# Side-chain swaps in a minibinder against FlhC

The target was the flagellar transcriptional regulator FlhC from Pseudomonadota.

Target sequence: MKTADTPALCSPHQLHGTGRVNTDNTGVQIVHYASKITEAAHLIRLGARAGLVWRLTGLEKKLVKRLYRQITGHPSPPGQTPFTDTWYRDDDLRMLQATLVWHLHRRLQRTDCTSAHLLSDVFEAYRQLVPAPLLDITRAFFVLELVATGAWDKYQCVFCGMTYLSPVPRESTACPGCCLYFWHRCRQCGSRLGSKSKGRRRVTCCHCGCALT

Starting binder sequence: MKVTEDQMVKMVMEAIKSIEESDPNSDSLNVPPLSFDEDDNEIYSYTLFYREDDKLKHEVYPAN

Backbone model:
């Protein structure tokens, strides 16, 4: 914005220092830089390691390491970028909570929100909604990367209609929640079928009489 | 609080459904998370997420 000086915005004292172009940009750059430091500090307090912090904020690595030590009282542990989604795929509850994180990210997204700010908001909301969260902030971030790279995609559950995440190609037409719920239940009435099956399998539900195939 | 796997599944599923059904154009998000008391009775509370000065805030209200 080309703004001529106004008396309310441009006092004589505010015009001192570097050249006029640098002064105009210096004030905006300092506020933007302070905002990035605030975002970085927030990520650190949420458990982000230094590597994730400078990736998301664009701050210098040395500055982020110093900030991490000041906030936590110790150096950042060495962080490795996750290489595989195996940790999520090993547990349908992890896949389900990953789906929740993705839904929060979609819903809380704004056009003027930085990636660092959005991740912080998503993770805080996730932890507020889930009393024993399985994902730390690094795992929450990695879910979003898996979707962004196309390693995971969204699908519709055939039982409940919920949009859920799954690796490409899809391994199940049921979301992780329905997989956990129906593993030992009649799909018609919801009654538990018993987990101590002998050698014979039930072909009908003992509660509602429906076929179990 | 202490929750079983079945309770956790129900809580997360209800949260996802509420978020998916919410108005994407609203500046706030009200999630009625399912929870459980000491006797495993279902309790609904509302968590309202909203922004104040570009910060995401939340308030928890009891369900009637």
């Amino acid at each position: 914005m080309k703004t001529a000086d106004t008396p309310a915005l441009c006092s004589p004292h505010q015009l001192h220092g570097t050249g006029r172009v640098n002064t105009d940009n210096t004030g905006v750059q300092i506020v933007h830089y302070a905002s990035k430091i605030t975002e970085a500090a927030h990520l650190i307090r949420l458990g982000a390691r230094a590597g994730l912090v400078w990736r998301l904020t664009g701050l210098e690595k040395k500055l982020v390491k110093r900030l991490y030590r000041q906030i936590t009282g110790h150096p950042s542990p060495p962080g490795q970028t996750p290489f595989t989604d195996t940790w999520y795929r090993d547990d349908d509850l992890r896949m389900l909570q990953a789906t929740l994180v993705w839904h929060l990210h979609r819903r809380l997204q704004r056009t003027d929100c930085t990636s660092a700010h959005l991740l912080s908001d998503v993770f805080e909301a996730y932890r507020q909604l889930v009393p024993a969260p399985l994902l730390d902030i690094t795992r929450a971030f990695f879910v979003l990367e898996l979707v962004a790279t196309g390693a995971w995609d969204k699908y519709q559950c055939v039982f409940c209609g919920m949009t859920y995440l799954s690796p490409v190609p899809r391994e199940s037409t049921a979301c992780p929640g329905c997989c956990l719920y129906f593993w030992h239940r009649c799909r018609q009435c919801g009654s538990r079928l018993g987990s101590k099956s002998k050698g014979r399998r039930r072909v009908t539900c003992c509660h509602c009489g429906c076929a179990l195939t | 609080m202490k929750v079983t796997e079945d309770q956790m599944v129900k809580m997360v599923m209800e949260a996802i459904k509420s978020i998916e059904e919410s108005d994407p154009n609203s500046d706030s998000l009200n999630v009625p998370p399912l929870s459980f008391d000491e006797d495993d009775n279902e309790i609904y509370s509302y968590t309202l997420f909203y922004r104040e000065d570009d910060k995401l805030k939340h308030e928890v209200y009891p369900a009637n």

All structures and binding effects described here were predicted by computation, and none was measured.

## Round 1: p.Val9Glu, p.Ala15Ile, p.Ser26Tyr, p.Asp54Trp

Together, p.Val9Glu, p.Ala15Ile, p.Ser26Tyr and p.Asp54Trp were strongly disfavored by the calculation, and the starting design remained the running best. In the binder's first helix, Glu9 brought a charge to valine's nonpolar site against target Gly177 and Leu180, while Ile15 reached target Leu100 and Leu129. The loop swaps at 26 and 54 lost backbone hydrogen bonds to target Arg107 and His117, respectively. The whole binder shifted, and no single swap could be blamed.

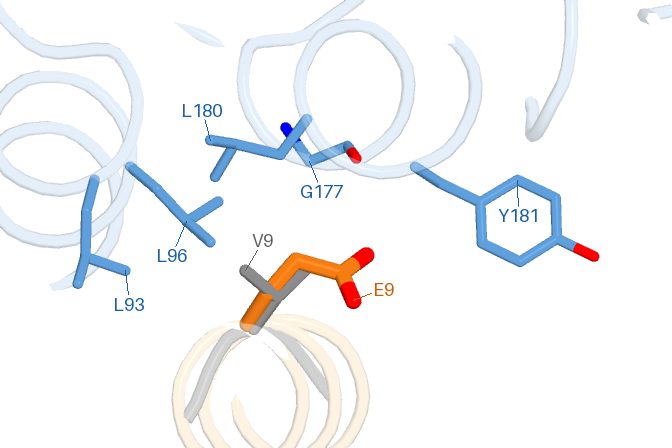
The p.Val9Glu swap near target Gly177 and Leu180, with the old side chain gray, the new one orange and target residues blue. Only one of the repeated predictions is pictured each time, with dashes for its possible hydrogen bonds; the description keeps to bonds found in a majority of the models.

## Round 2: p.Asp6Glu

The swap p.Asp6Glu left the ranking essentially unchanged and was not retained. Either acid at this first-helix position formed salt bridges with target Arg185 and Arg192, whose flexible side chains presumably accommodated the extra length.

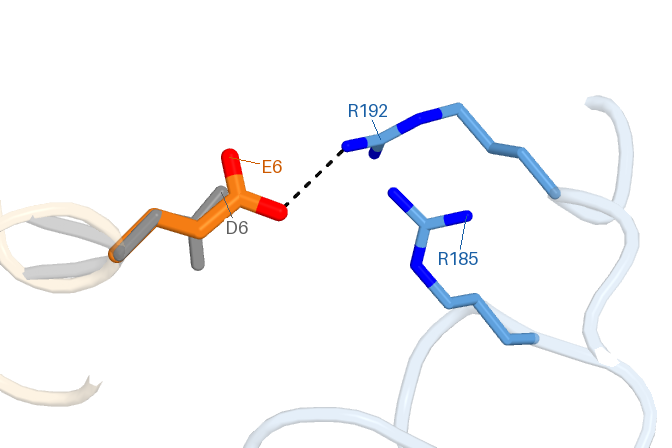
The p.Asp6Glu swap with target Arg185 and Arg192.

## Round 3: p.Leu56Lys

A predicted loss followed p.Leu56Lys. Leucine, in the binder's third strand, had rested against target Leu108 and Asp121, whereas lysine found no lasting partner. Binder Arg51 also lost its salt bridge to Asp121 and its hydrogen bond to the Leu108 backbone. A second positive charge may have unsettled this patch.

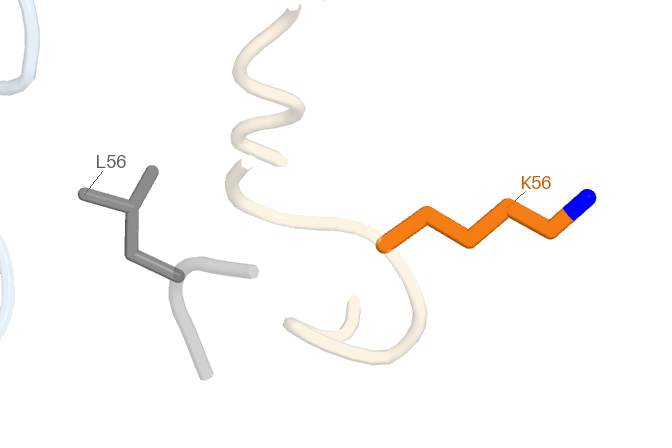
The p.Leu56Lys swap, with the old binder laid onto the new pose and no target residue close enough to draw.

## Round 4: p.Met8Arg, p.Glu20Gln, p.Arg51Leu, p.Val60Asn

The combination of p.Met8Arg, p.Glu20Gln, p.Arg51Leu and p.Val60Asn ranked worse than the running best. In the first helix, Met8 had nestled among target Leu93, Val130, Pro131 and Ala132, a nonpolar patch where arginine retained only Leu93. Gln20 hydrogen-bonded to the backbone of target Gly161 and Thr163 but lost the bond to the threonine side chain. On the strands, Leu51 gave up arginine's bonds to target Leu108 and Asp121, and position 60 still only grazed target Gln128. The changes at 8 and 51 were plausible causes, though neither was isolated.

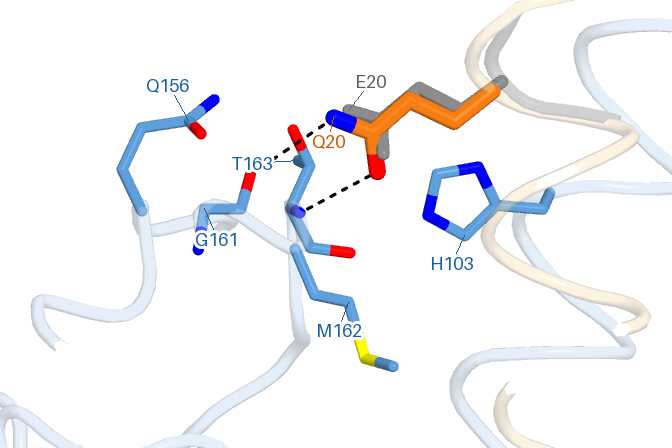
The p.Glu20Gln swap with target His103, Gly161, Met162 and Thr163.

## Round 5: p.His58Arg

The calculation disfavored p.His58Arg. Arginine in the third strand stayed against target Gln128 and gained a salt bridge to target Glu124, but lost histidine's hydrogen bond to Gln128. The new charge pair may have been too poor a replacement, since ordering a long, flexible side chain carries a cost.

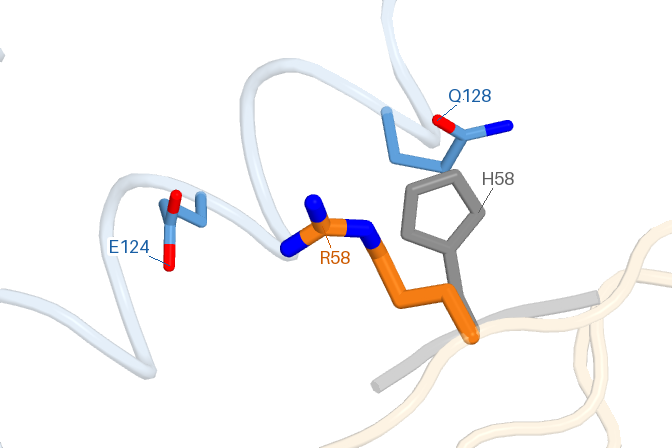
The p.His58Arg swap with target Glu124 and Gln128.

## Round 6: p.Pro33Val

With p.Pro33Val came a predicted gain, and this variant became the running best. Proline, in the first strand, had leaned on target Leu129, which valine only brushed, and binder Val3 lost contact with target Pro131. The contacts therefore did not explain the gain. Valine generally suits strands better than proline, so the benefit may have lain in the binder's own fold.

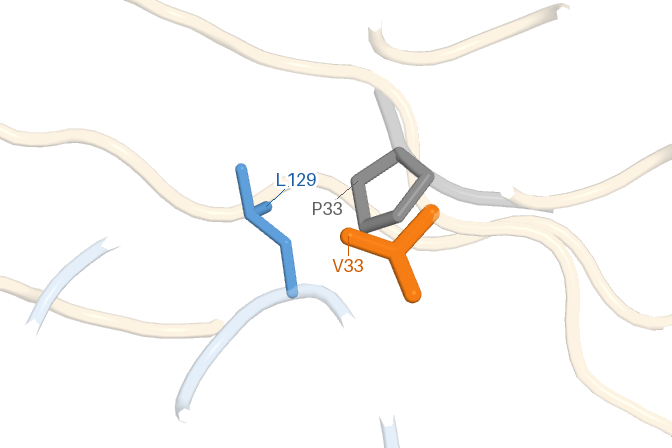
The p.Pro33Val swap with target Leu129.

## Round 7: p.Ile16Tyr

The p.Ile16Tyr variant ranked worse. Tyrosine kept this first-helix position's contacts with target Leu96, Thr99, Leu100, His103 and Met162, and added a hydrogen bond to the Leu96 backbone. However, binder Met8 parted from target Leu93, and binder Met13 from Met162. The larger ring may have disturbed the seating of the helix.

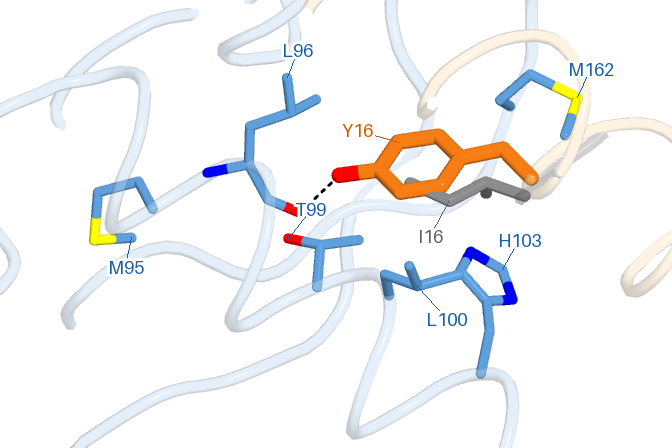
The p.Ile16Tyr swap among target Leu96, Thr99, Leu100, His103 and Met162.

## Round 8: p.Val9Leu, p.Val12Phe, p.Leu29Ile, p.Thr47Tyr

Combining p.Val9Leu, p.Val12Phe, p.Leu29Ile and p.Thr47Tyr produced a predicted loss. In the first helix, Leu9 extended to target Tyr181, and Phe12 traded target Leu100 for Leu93, Gln97 and Val130. On the strands, Ile29 touched target Leu108 as well as Arg107, and Tyr47 settled against target Gln128 and Leu129. Meanwhile, binder Met8 lost target Val130 and Pro131. Phe12 may have crowded it out, but the swaps were not tested separately.

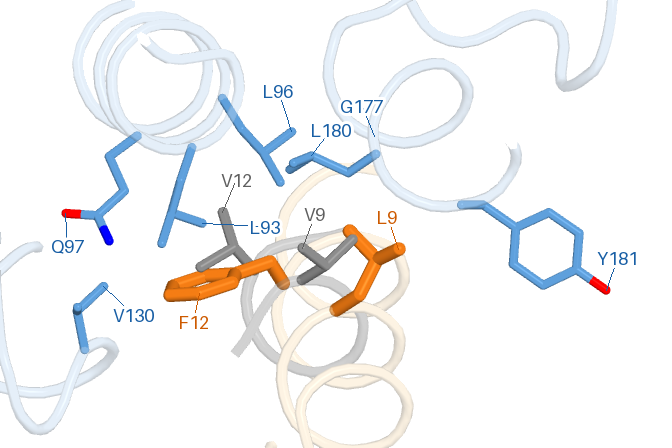
The p.Val12Phe and p.Val9Leu swaps with target Leu93, Leu96, Gln97, Val130, Gly177, Leu180 and Tyr181.

## Round 9: p.Tyr46Asn

No appreciable change in rank accompanied p.Tyr46Asn, and it was not kept. Neither residue at this second-strand position engaged the target consistently, which probably explained the tolerance.

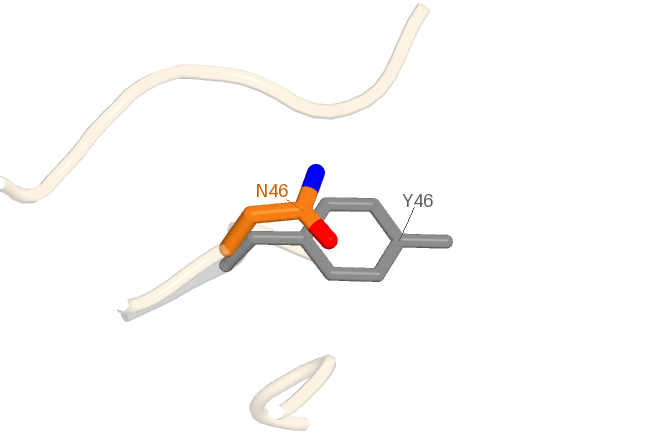
The p.Tyr46Asn swap, with no target residue close enough to draw.

## Round 10: p.Asp6Glu

Applied to the Val33 design, p.Asp6Glu ranked level with the running best and was set aside. Here aspartate paired with target Arg192 alone, while glutamate also reached target Arg185. The added salt bridge brought no evident benefit, perhaps because water competed for these charges.

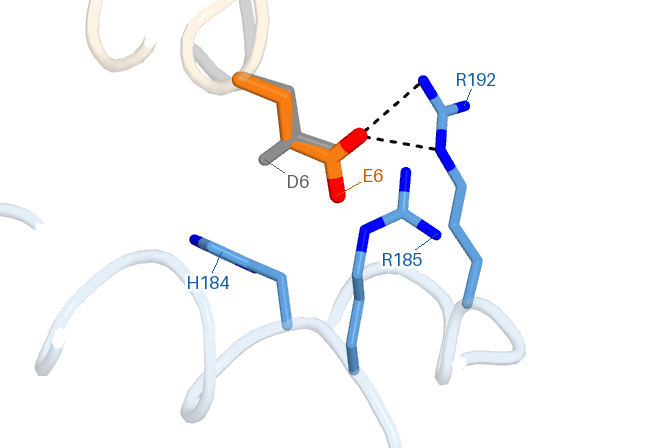
The p.Asp6Glu swap with target His184, Arg185 and Arg192.

## Round 11: p.Glu5Gln, p.Ile19Arg, p.Phe49Met, p.Asp54Leu

The set p.Glu5Gln, p.Ile19Arg, p.Phe49Met and p.Asp54Leu gave a large predicted loss. The variant could not be placed reliably on the target, so its contacts were unknown. In the first helix, Glu5 had been peripheral, but Ile19 had lain against target His103, Leu104 and Arg107, where another arginine could be repelled. Phe49 in the second strand had covered target Ala125, Gln128 and Leu129, and the backbone of loop residue Asp54 had bonded to target His117. Disruption at 19 or 49 was a plausible but unproven cause.

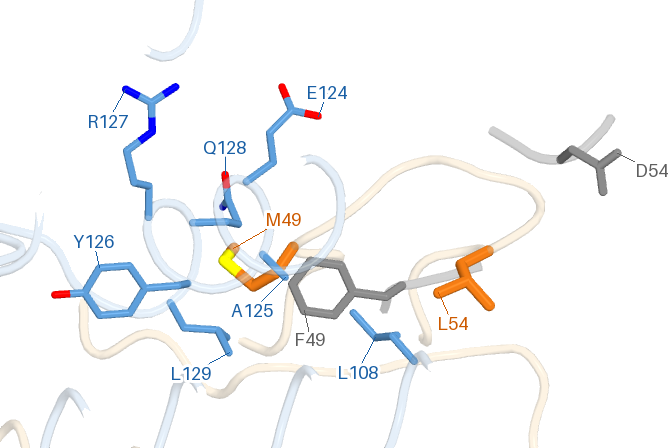
The p.Phe49Met and p.Asp54Leu swaps laid onto the earlier design's pose, with target residues including Leu108, Ala125, Gln128 and Leu129.

## Round 12: p.Asp6Glu, p.Glu14Val, p.Pro32Arg, p.Asp54Gly

The calculation favored p.Asp6Glu, p.Glu14Val, p.Pro32Arg and p.Asp54Gly as a group, and all were carried into the new running best. The acid at position 6 switched from target Arg192 to Arg185. Positions 14 (first helix) and 32 (first strand) stayed clear of the target. Gly54 preserved the loop's backbone hydrogen bond to target His117 while removing a negative charge near target Asp112. Relief of that repulsion, or removal of another strand proline, may have helped. Credit could not be assigned, although p.Asp6Glu alone had been neutral.

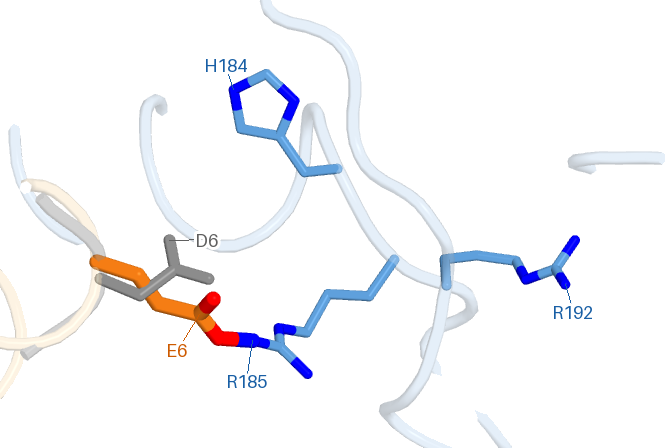
The p.Asp6Glu swap beside target His184, Arg185 and Arg192.

## Round 13: p.Arg51Tyr

The p.Arg51Tyr variant ranked about the same as the running best and was not adopted. Tyrosine in the second strand replaced the salt bridge to target Asp121 with a hydrogen bond and lost the bond to the target Leu108 backbone. It also lay against target Arg110 without the clash of like charges, so the effects may have balanced.

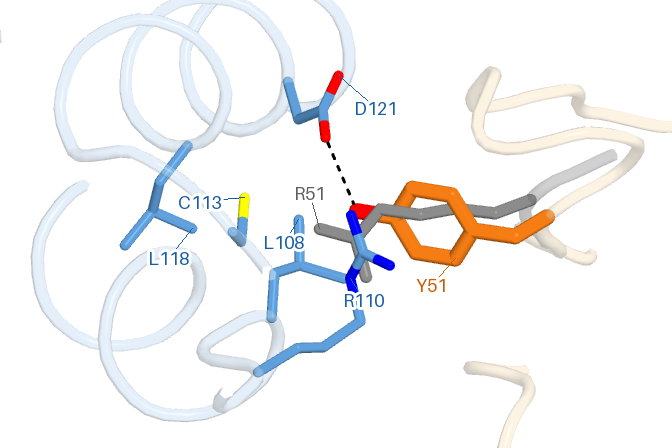
The p.Arg51Tyr swap with target Leu108, Arg110 and Asp121.

## Round 14: p.Ser26Trp

The calculation was indifferent to p.Ser26Trp, so serine stayed. This loop residue hydrogen-bonded to target Arg107 through its backbone both before and after the swap. Bulk alone was therefore unlikely to explain why Tyr26 had lost that bond in round 1.

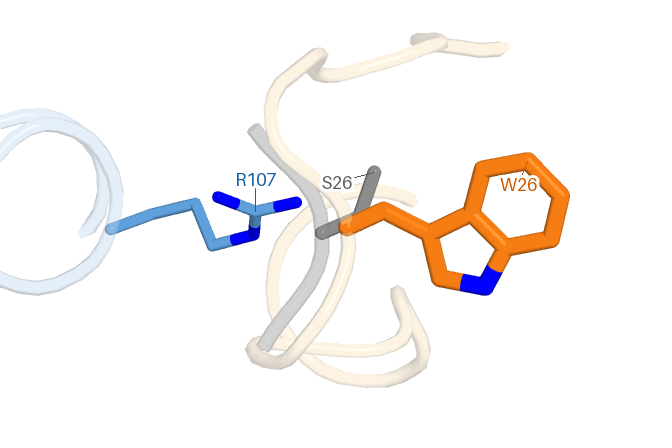
The p.Ser26Trp swap with target Arg107.

## Round 15: p.Ala15Ile

On its own, p.Ala15Ile was roughly neutral in the ranking and was not retained. Alanine had only skimmed target Leu100, whereas isoleucine met both Leu100 and Leu129. Binder Val3 lost target Pro131, possibly offsetting the added nonpolar contact.

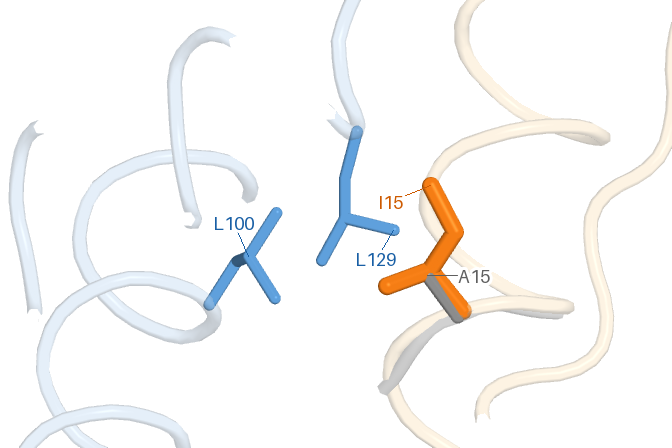
The p.Ala15Ile swap with target Leu100 and Leu129.

## The final design and what the predictions favored

The best design overall came from round 12 and carried p.Asp6Glu, p.Glu14Val, p.Pro32Arg, p.Pro33Val and p.Asp54Gly. It ranked far better than the starting design, with a confidently predicted interface.

Final binder sequence: MKVTEEQMVKMVMVAIKSIEESDPNSDSLNVRVLSFDEDDNEIYSYTLFYREDGKLKHEVYPAN

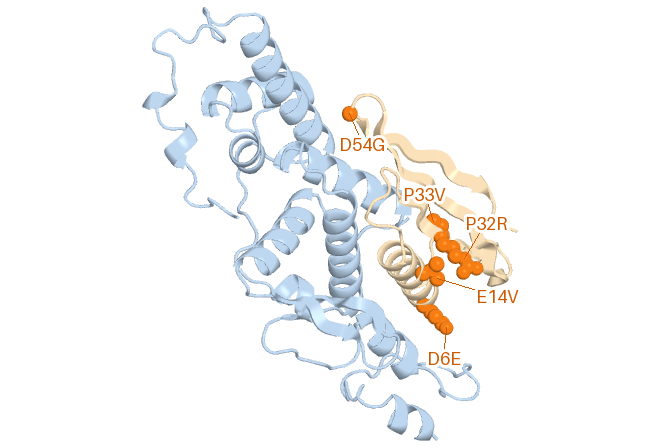
The final complex, with the target pale blue, the binder pale orange and side chains that differ from the start as orange spheres.

The predictions favored a binder helix with a nonpolar face of moderate bulk. Met8, Val9, Val12, Met13, Ile16 and Ile19 covered a target surface that included Leu93, Leu96, Leu100, Leu104, Met162 and Leu180. Around this face, either acid at binder position 6 paired with target Arg185 or Arg192, binder Glu20 bonded to target Thr163, and the following loop held target Arg107, largely through its backbone.

On the binder's strands, the favored designs kept Phe49 against target Leu129, Leu56 against target Asp121, and His58 bonded to target Gln128. Position 51 accepted arginine or tyrosine, both able to bond to Asp121. Valine was preferred to proline at 33, while Arg32 and Gly54 were favored only as part of a group.

The calculation argued against tyrosine at 16, lysine at 56 and arginine at 58. Less conclusively, because the swaps came in groups, it argued against charges at 8, 9 or 19 and phenylalanine at 12. Extra contacts alone did not reliably bring a predicted gain, particularly when established ones were lost.